Designing a minibinder against Endonuclease III

Target sequence: MKRNLAIKELFLEKFDKPVTELKFSNLYELIVCVMLSAQCTDKRVNLITPAFFKAFPSVKSLAKANLASVKSYIQSCSFFNNKAQNLIKMAQAVCENFNGEIPLNEKDLKSLAGVGQKTAHVVLIEWCGANFMAVDTHVFRVSHRLGLSKAKTPEATEEDLSRIFKDNLNYLHQAMVLFGRYTCKAKNPLCHLCFLYELCKSKDKKLKEKE

Starting binder: HHHHHPSEEEERREYDRQFLLHQLDQLFRKLRQLLARLAQSSDGAIRESILAQIIDTIIRIIRTIKKLQ

Co-folded model of the target and the binder:
Amino acid sequence: MKRNLAIKELFLEKFDKPVTELKFSNLYELIVCVMLSAQCTDKRVNLITPAFFKAFPSVKSLAKANLASVKSYIQSCSFFNNKAQNLIKMAQAVCENFNGEIPLNEKDLKSLAGVGQKTAHVVLIEWCGANFMAVDTHVFRVSHRLGLSKAKTPEATEEDLSRIFKDNLNYLHQAMVLFGRYTCKAKNPLCHLCFLYELCKSKDKKLKEKE
Amino acid sequence: HHHHHPSEEEERREYDRQFLLHQLDQLFRKLRQLLARLAQSSDGAIRESILAQIIDTIIRIIRTIKKLQ
């Protein structure tokens, strides 16, 4: 537990309340960006969404959108067929069941097509500063390499991290996403730039020369 | 070009600088978003919450700028 606390404090010190790299102007844009970011890089999402939001500027406009048209704007994203269907269904449910206002609680968010636990928690983290440790592919990899969790699913990993860290989970989420994206990369992690090098016991660790 | 490799310390310093510049850009985006939300809000409690977040975001911008100096 003393090692886990040191890791927590080093993340909070290094990243100092980091901000998501997803580019959005409002809650509608946020939920769309988060849904598109599933198995797709934030960089890719940010490249395609300006044109997407020009074509579909509101939840109402997306609810009325033609499926082939939505697909054409997101075809460079992984799983774009499913994402296009879910985006339209999500927008229709918001209009039909929530009076055109995207809900800001976990239960109602998860009732929307394409919105699972991770998506709901990321929306609440980014819009509300909610105390969640959402687990994407970066958080999963980083937490397992650092020995913070041995759980086999994102949901069980979130439970482990939430128990270990307790508070500031929204900032730790963002810190671990950025750390996994830019330093503790899936291929060729930049261990020589890693501020956790001395604490890291991963078999993936790239050893550096003693100096 | 010189075909020279920066030291590890120089590489780390440049890496950290690029990260801070990237974060600064995203903080200004968040500030613009909060200002837009404030302009759309008429409820006093909601407005007070948005104002607190604006102040926090400005403090984070200042802190990030100081780290870049």

All structures and changes in binding described here are computed predictions, with no measurement behind them.

Problem: In the binder, H22 grazes target E21 and Y182, R37 rests on target W127, R60 hydrogen-bonds to the target K17 backbone, and K67 forms a salt bridge with target D16. What do H22Y, R37A, R60Q and K67G do together?

Solution: They are predicted to be severely damaging. The mutant cannot be placed reliably on the target. Removing several long, positive side chains may cost too many contacts, but no single edit can be blamed.

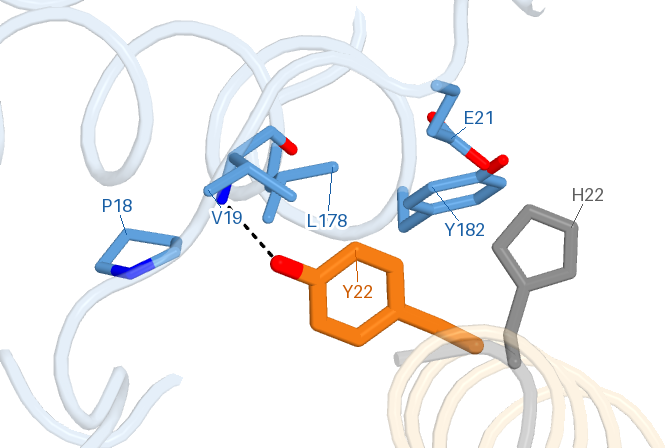
H22Y near target E21 and Y182, with the old side chain gray, the new one orange and target residues blue. Here and below, any dashes link polar atoms that lie close in one sampled model; the description keeps to bonds found in a majority of the models.

Problem: Binder Q26 hydrogen-bonds to the backbone of target T20 and E21, R29 lies against target K23, and R63 and K67 pair with target D16. How do Q26R, R29M, R63Y and K67F fare?

Solution: The mutant scores below the starting design, and its position is uncertain. Losing the salt bridges may outweigh any relief of repulsion from target K23.

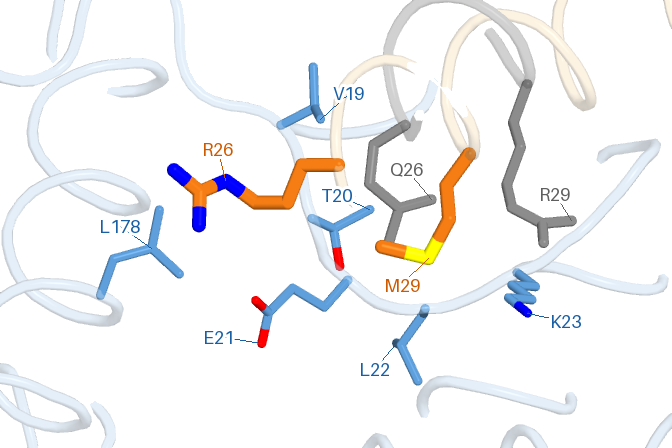
Q26R and R29M beside target V19, T20, E21 and K23.

Problem: Binder F19 nestles against target F15 and L178, while R63 pairs with target D16. What follows from F19V with R63Y?

Solution: Binding is predicted to be worse. Neither new residue holds a steady contact, and the binder shifts. Valine is probably too short for this hydrophobic patch, though the lost salt bridge may also matter.

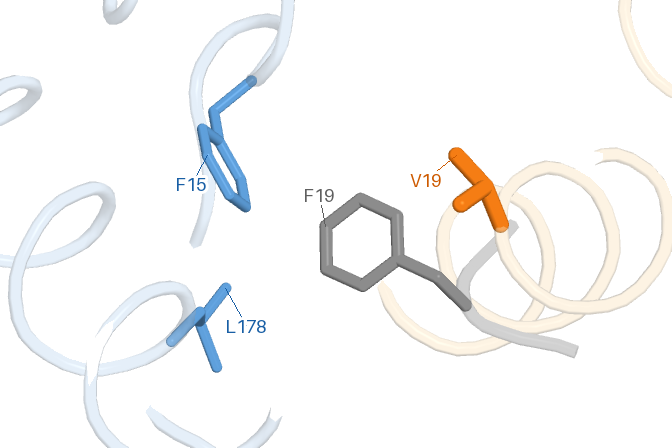
F19V with target F15 and L178.

Problem: Binder Q23 touches target P18 and V19, hydrogen-bonding to the latter's backbone, and K67 pairs with target D16. What is the effect of Q23L and K67H?

Solution: The pair is predicted to destabilize the complex, and no dependable pose emerges. Leucine cannot make glutamine's hydrogen bond and histidine is mostly uncharged, so either could contribute.

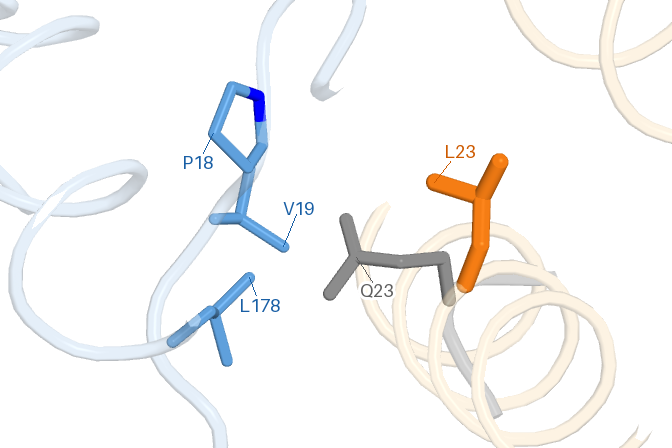
Q23L near target P18, V19 and L178.

Problem: Binder R37 meets target W127, R60 meets target K17, and R63 and K67 pair with target D16. What about R37Q, R60W, R63E and K67A?

Solution: This mutant is expected to be a far weaker binder, with no trustworthy placement. Plausibly, glutamate repels target D16 just as the neighboring lysine's attraction disappears.

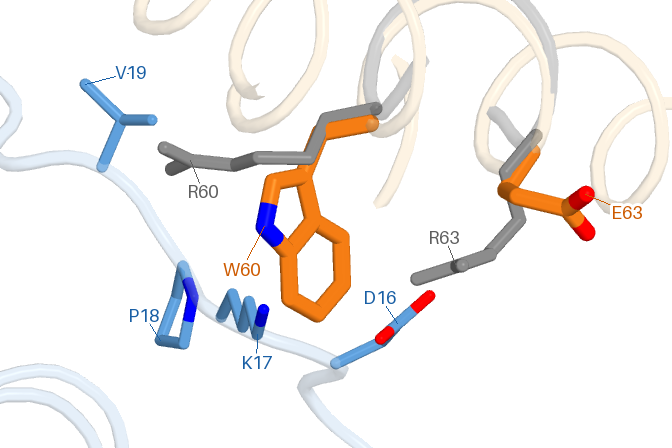
R60W and R63E, overlaid on the earlier pose, near target D16, K17, P18 and V19.

Problem: Binder E8 brushes target H192, while Y15 lies against target Y182 and L193 and hydrogen-bonds to target T183. How do E8L and Y15E affect the design?

Solution: They are predicted to be damaging, and the pose is unresolved. Putting a charge against a largely hydrophobic surface makes Y15E the likelier cause, although it is not tested alone.

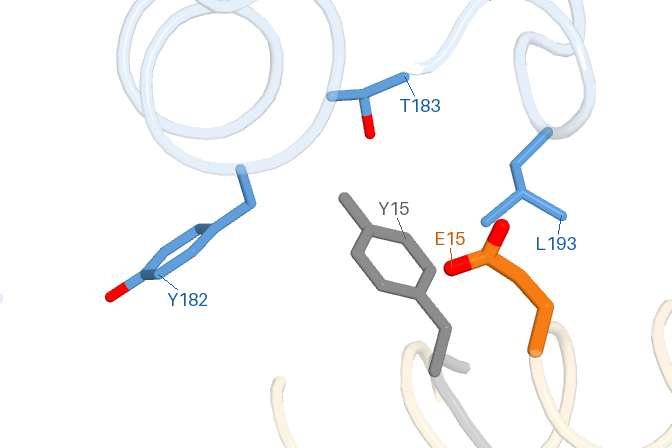
Y15E facing target Y182, T183 and L193.

Problem: Binder E8 has only a glancing contact with target H192. What does reversing its charge with E8K do?

Solution: The edit is predicted to be tolerated, without a gain, and the starting design stays. The lysine only grazes target E209, suggesting that this position is peripheral.

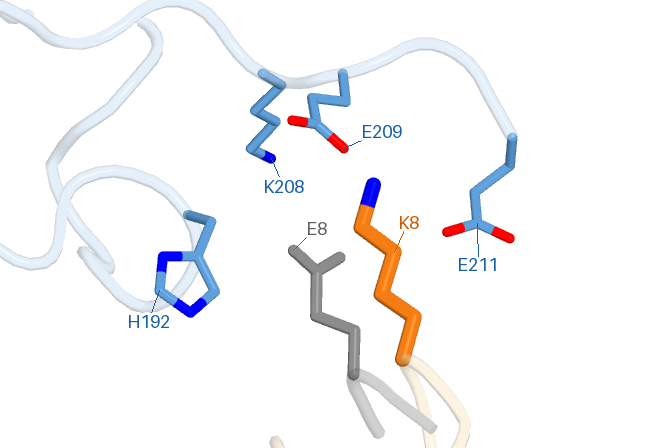
E8K near target H192, K208 and E209.

Problem: Binder R60 leans on target K17 and hydrogen-bonds to its backbone. What happens with R60S?

Solution: The mutant is predicted to bind far better and becomes the best design so far. Serine still touches target K17 and hydrogen-bonds to target D16, which binder Q23 now reaches too. A small, neutral side chain may let this loop settle closer while removing a positive charge beside the lysine. Glutamine and tryptophan, tried only alongside other edits, are both bulkier.

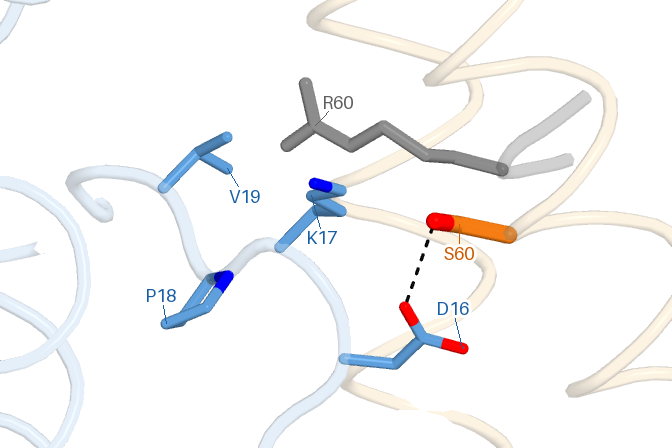
R60S beside target D16, K17, P18 and V19.

Problem: Binder E8 skims target H192, whereas E11 hydrogen-bonds to it and touches target L193. With S60 in place, what do E8D and E11G do?

Solution: The mutant scores below the best design so far. Neither position keeps a steady contact. E11G is the likelier culprit, since glycine gives up the hydrogen bond and tends to loosen helices.

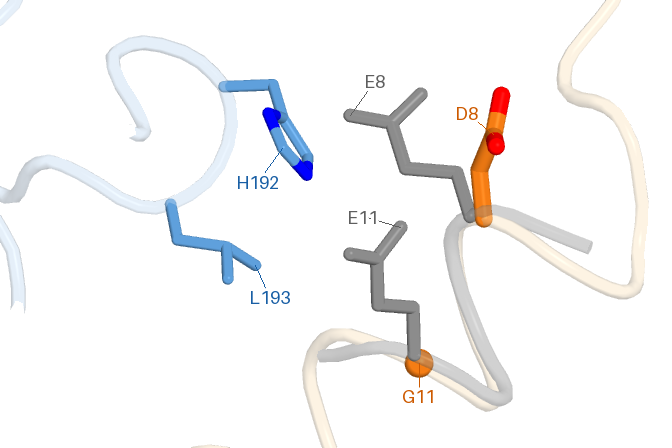
E11G and E8D near target H192 and L193.

Problem: Binder F19 now touches target K14 and F15, H22 hydrogen-bonds to target E21, Q26 touches target V19, and Q53 has no stable partner. How do F19M, H22R, Q26A and Q53R fare?

Solution: The set is predicted to be advantageous, and all four edits are carried forward. M19 fits against target F15 and Y182, R22 also meets Y182, and A26 retains the contact with target V19. R53 hydrogen-bonds to the backbone of target E126 and W127 and touches C128. Arginine's reach may supply a new anchor there, but the credit belongs to the group.

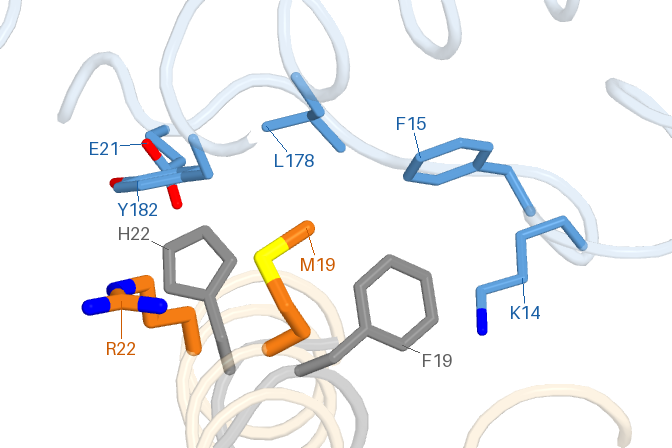
F19M and H22R among target K14, F15, E21, L178 and Y182.

Problem: Binder H3 has no lasting target contact, R22 touches target Y182, R29 adjoins target K23, and R37 lies on target W127 and hydrogen-bonds to its backbone. What comes of H3Y, R22K, R29K and R37K?

Solution: The prediction is for much worse binding. Y3 finds no partner, and the lysines keep most of the arginines' contacts, so local changes explain little. Elsewhere, binder Q23 loses its hold on target P18, V19 and L178, which may account for part of the drop.

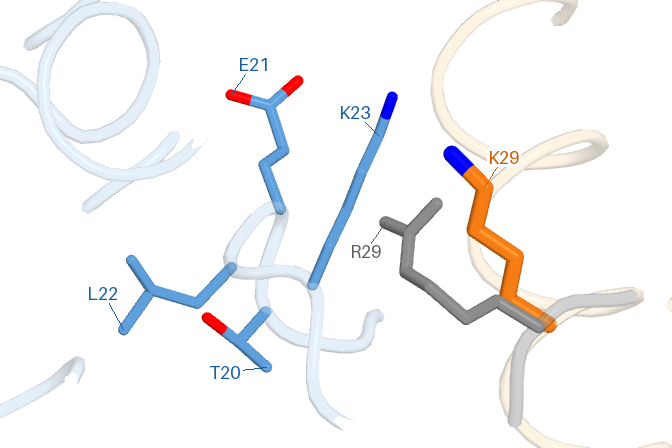
R29K beside target E21, L22 and K23.

Problem: Binder Y15 touches target Y182 and L193 and hydrogen-bonds to target T183, while L27 touches target V19. What do Y15F and L27K change?

Solution: They are predicted to stabilize the complex, and both join the best design so far. F15 sits against target Y182, T183 and L193, suggesting that the ring matters more than the hydroxyl. K27 keeps the contact with target V19 and adds a hydrogen bond to the target D16 backbone. Lysine may suit this spot by combining a greasy stem with a polar tip, though either edit could drive the gain.

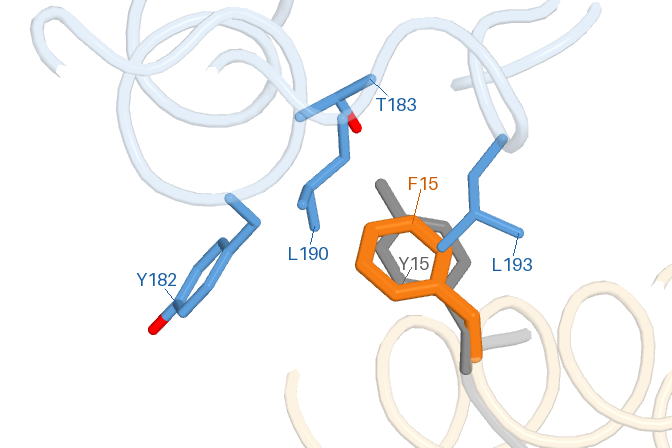
Y15F with target Y182, T183, L190 and L193.

Problem: Binder R37 hydrogen-bonds to the backbone of target W127, and R53 to that of target E126 and W127. What is the result of R37M with R53F?

Solution: A weaker binder is expected. M37 still touches target W127, and F53 meets target C128 and G129, but the hydrogen bonds vanish. This stretch of backbone seems to prefer hydrogen-bond donors to hydrophobic contact alone.

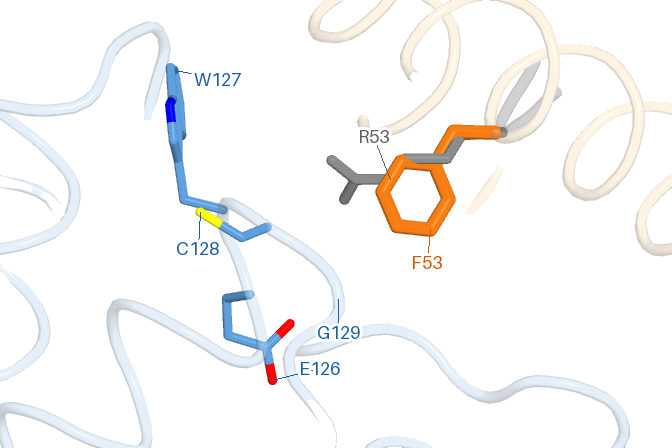
R53F near target E126, W127, C128 and G129.

Problem: Binder Q33 rests against target F24. How does Q33E compare?

Solution: It scores about level with the best design so far and is not kept. Glutamate touches target W127 instead, while binder R53 loses its bond to target E126. The position appears to accept some variation.

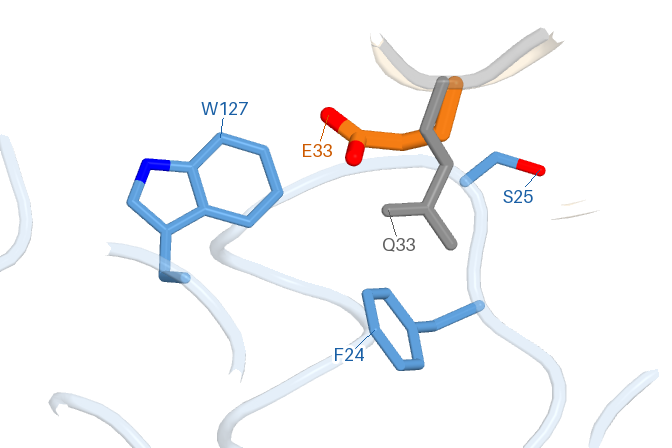
Q33E near target F24, S25 and W127.

Problem: Binder F15 contacts target Y182, T183 and L193, Q33 contacts target F24, and D56 and R63 form salt bridges with target K17 and D16, respectively. What do F15L, Q33Y, D56S and R63F do?

Solution: Predicted binding is essentially unchanged, and the edits are left behind. L15 retains only target L193, while Y33 adds target W127 and a hydrogen bond to the target E126 backbone. S56 hydrogen-bonds to target K17, F63 touches target D16, and binder R22 gains a salt bridge with target E21. Gains and losses may cancel.

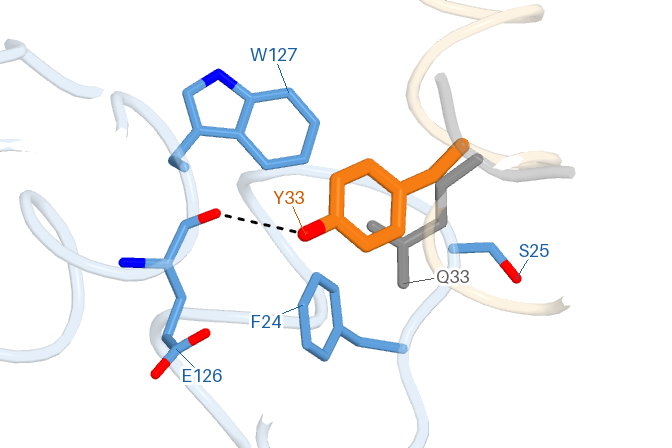
Q33Y with target F24, E126 and W127.

Problem: Binder E8 lightly touches target H192, and D56 pairs with target K17. What about E8D and D56S?

Solution: The pair is predicted to be neutral and is not adopted. D8 has no steady partner, and S56 hydrogen-bonds to target K17, apparently an adequate substitute for the salt bridge.

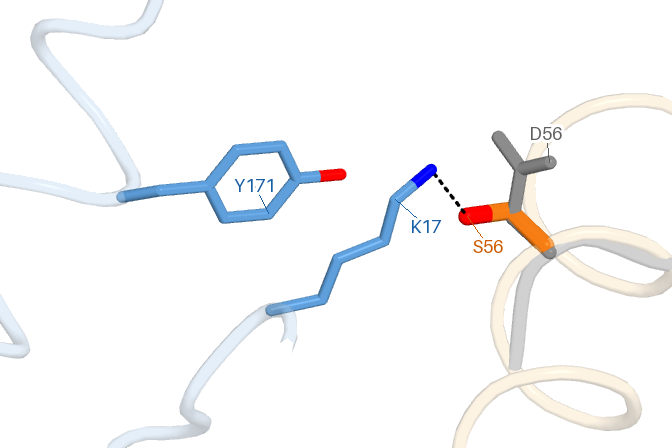
D56S near target K17 and Y171.

Problem: Binder R12 lies along target L193, and A26 touches target V19. How do R12L and A26V fare?

Solution: Both together are predicted to be tolerated, with no advantage, so neither is kept. Each new residue retains the same partner, suggesting that modest hydrophobic contact suffices at these sites.

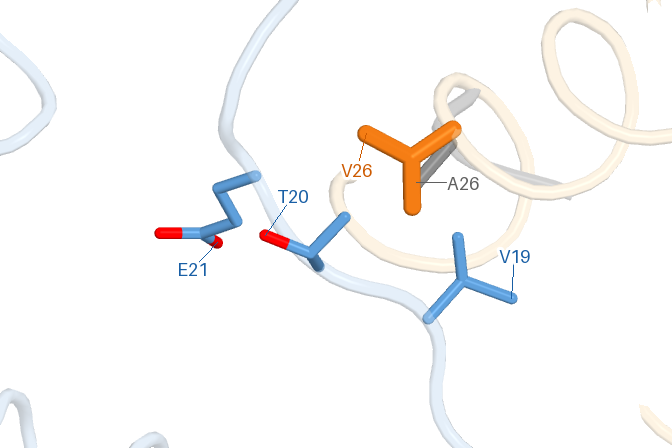
A26V beside target V19, T20 and E21.

The best design overall carries Y15F, F19M, H22R, Q26A, L27K, Q53R and R60S. It has a confidently modelled interface and is predicted to bind far better than the starting design.

Final binder: HHHHHPSEEEERREFDRQMLLRQLDAKFRKLRQLLARLAQSSDGAIRESILARIIDTIISIIRTIKKLQ

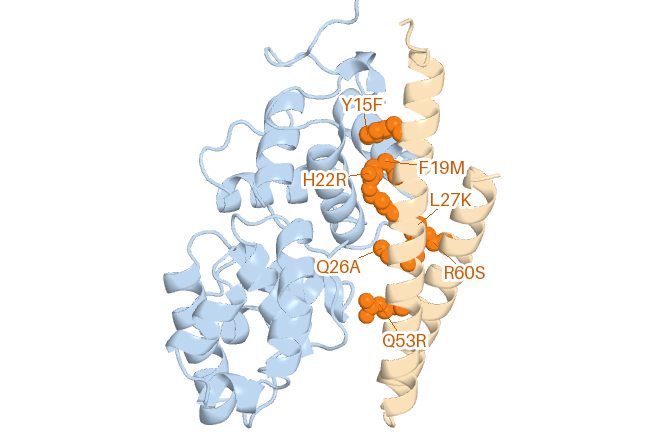
The final complex, with the target pale blue, the binder pale orange and side chains that differ from the start as orange spheres.

The predictions favor sizeable hydrophobic side chains at binder positions 15 and 19, such as phenylalanine and methionine, against target F15, Y182 and L193. Nearby, they favor R22 against target Y182 and E11 hydrogen-bonding to target H192. Along the target loop from D16 to V19, they favor binder Q23 and K27 for backbone hydrogen bonds and a small, polar serine at 60, the only edit that brings a large predicted gain alone. Against the backbone of target E126 and W127, they favor long hydrogen-bond donors, with arginines at binder 37 and 53.

Binder positions 8, 12, 26, 33 and 56 appear more forgiving. The changes to avoid, all judged from combined edits, are glycine at 11, an acid at 15 or 63, valine at 19, leucine at 23, hydrophobic replacements at both 37 and 53, and swapping several interface arginines for lysine at once.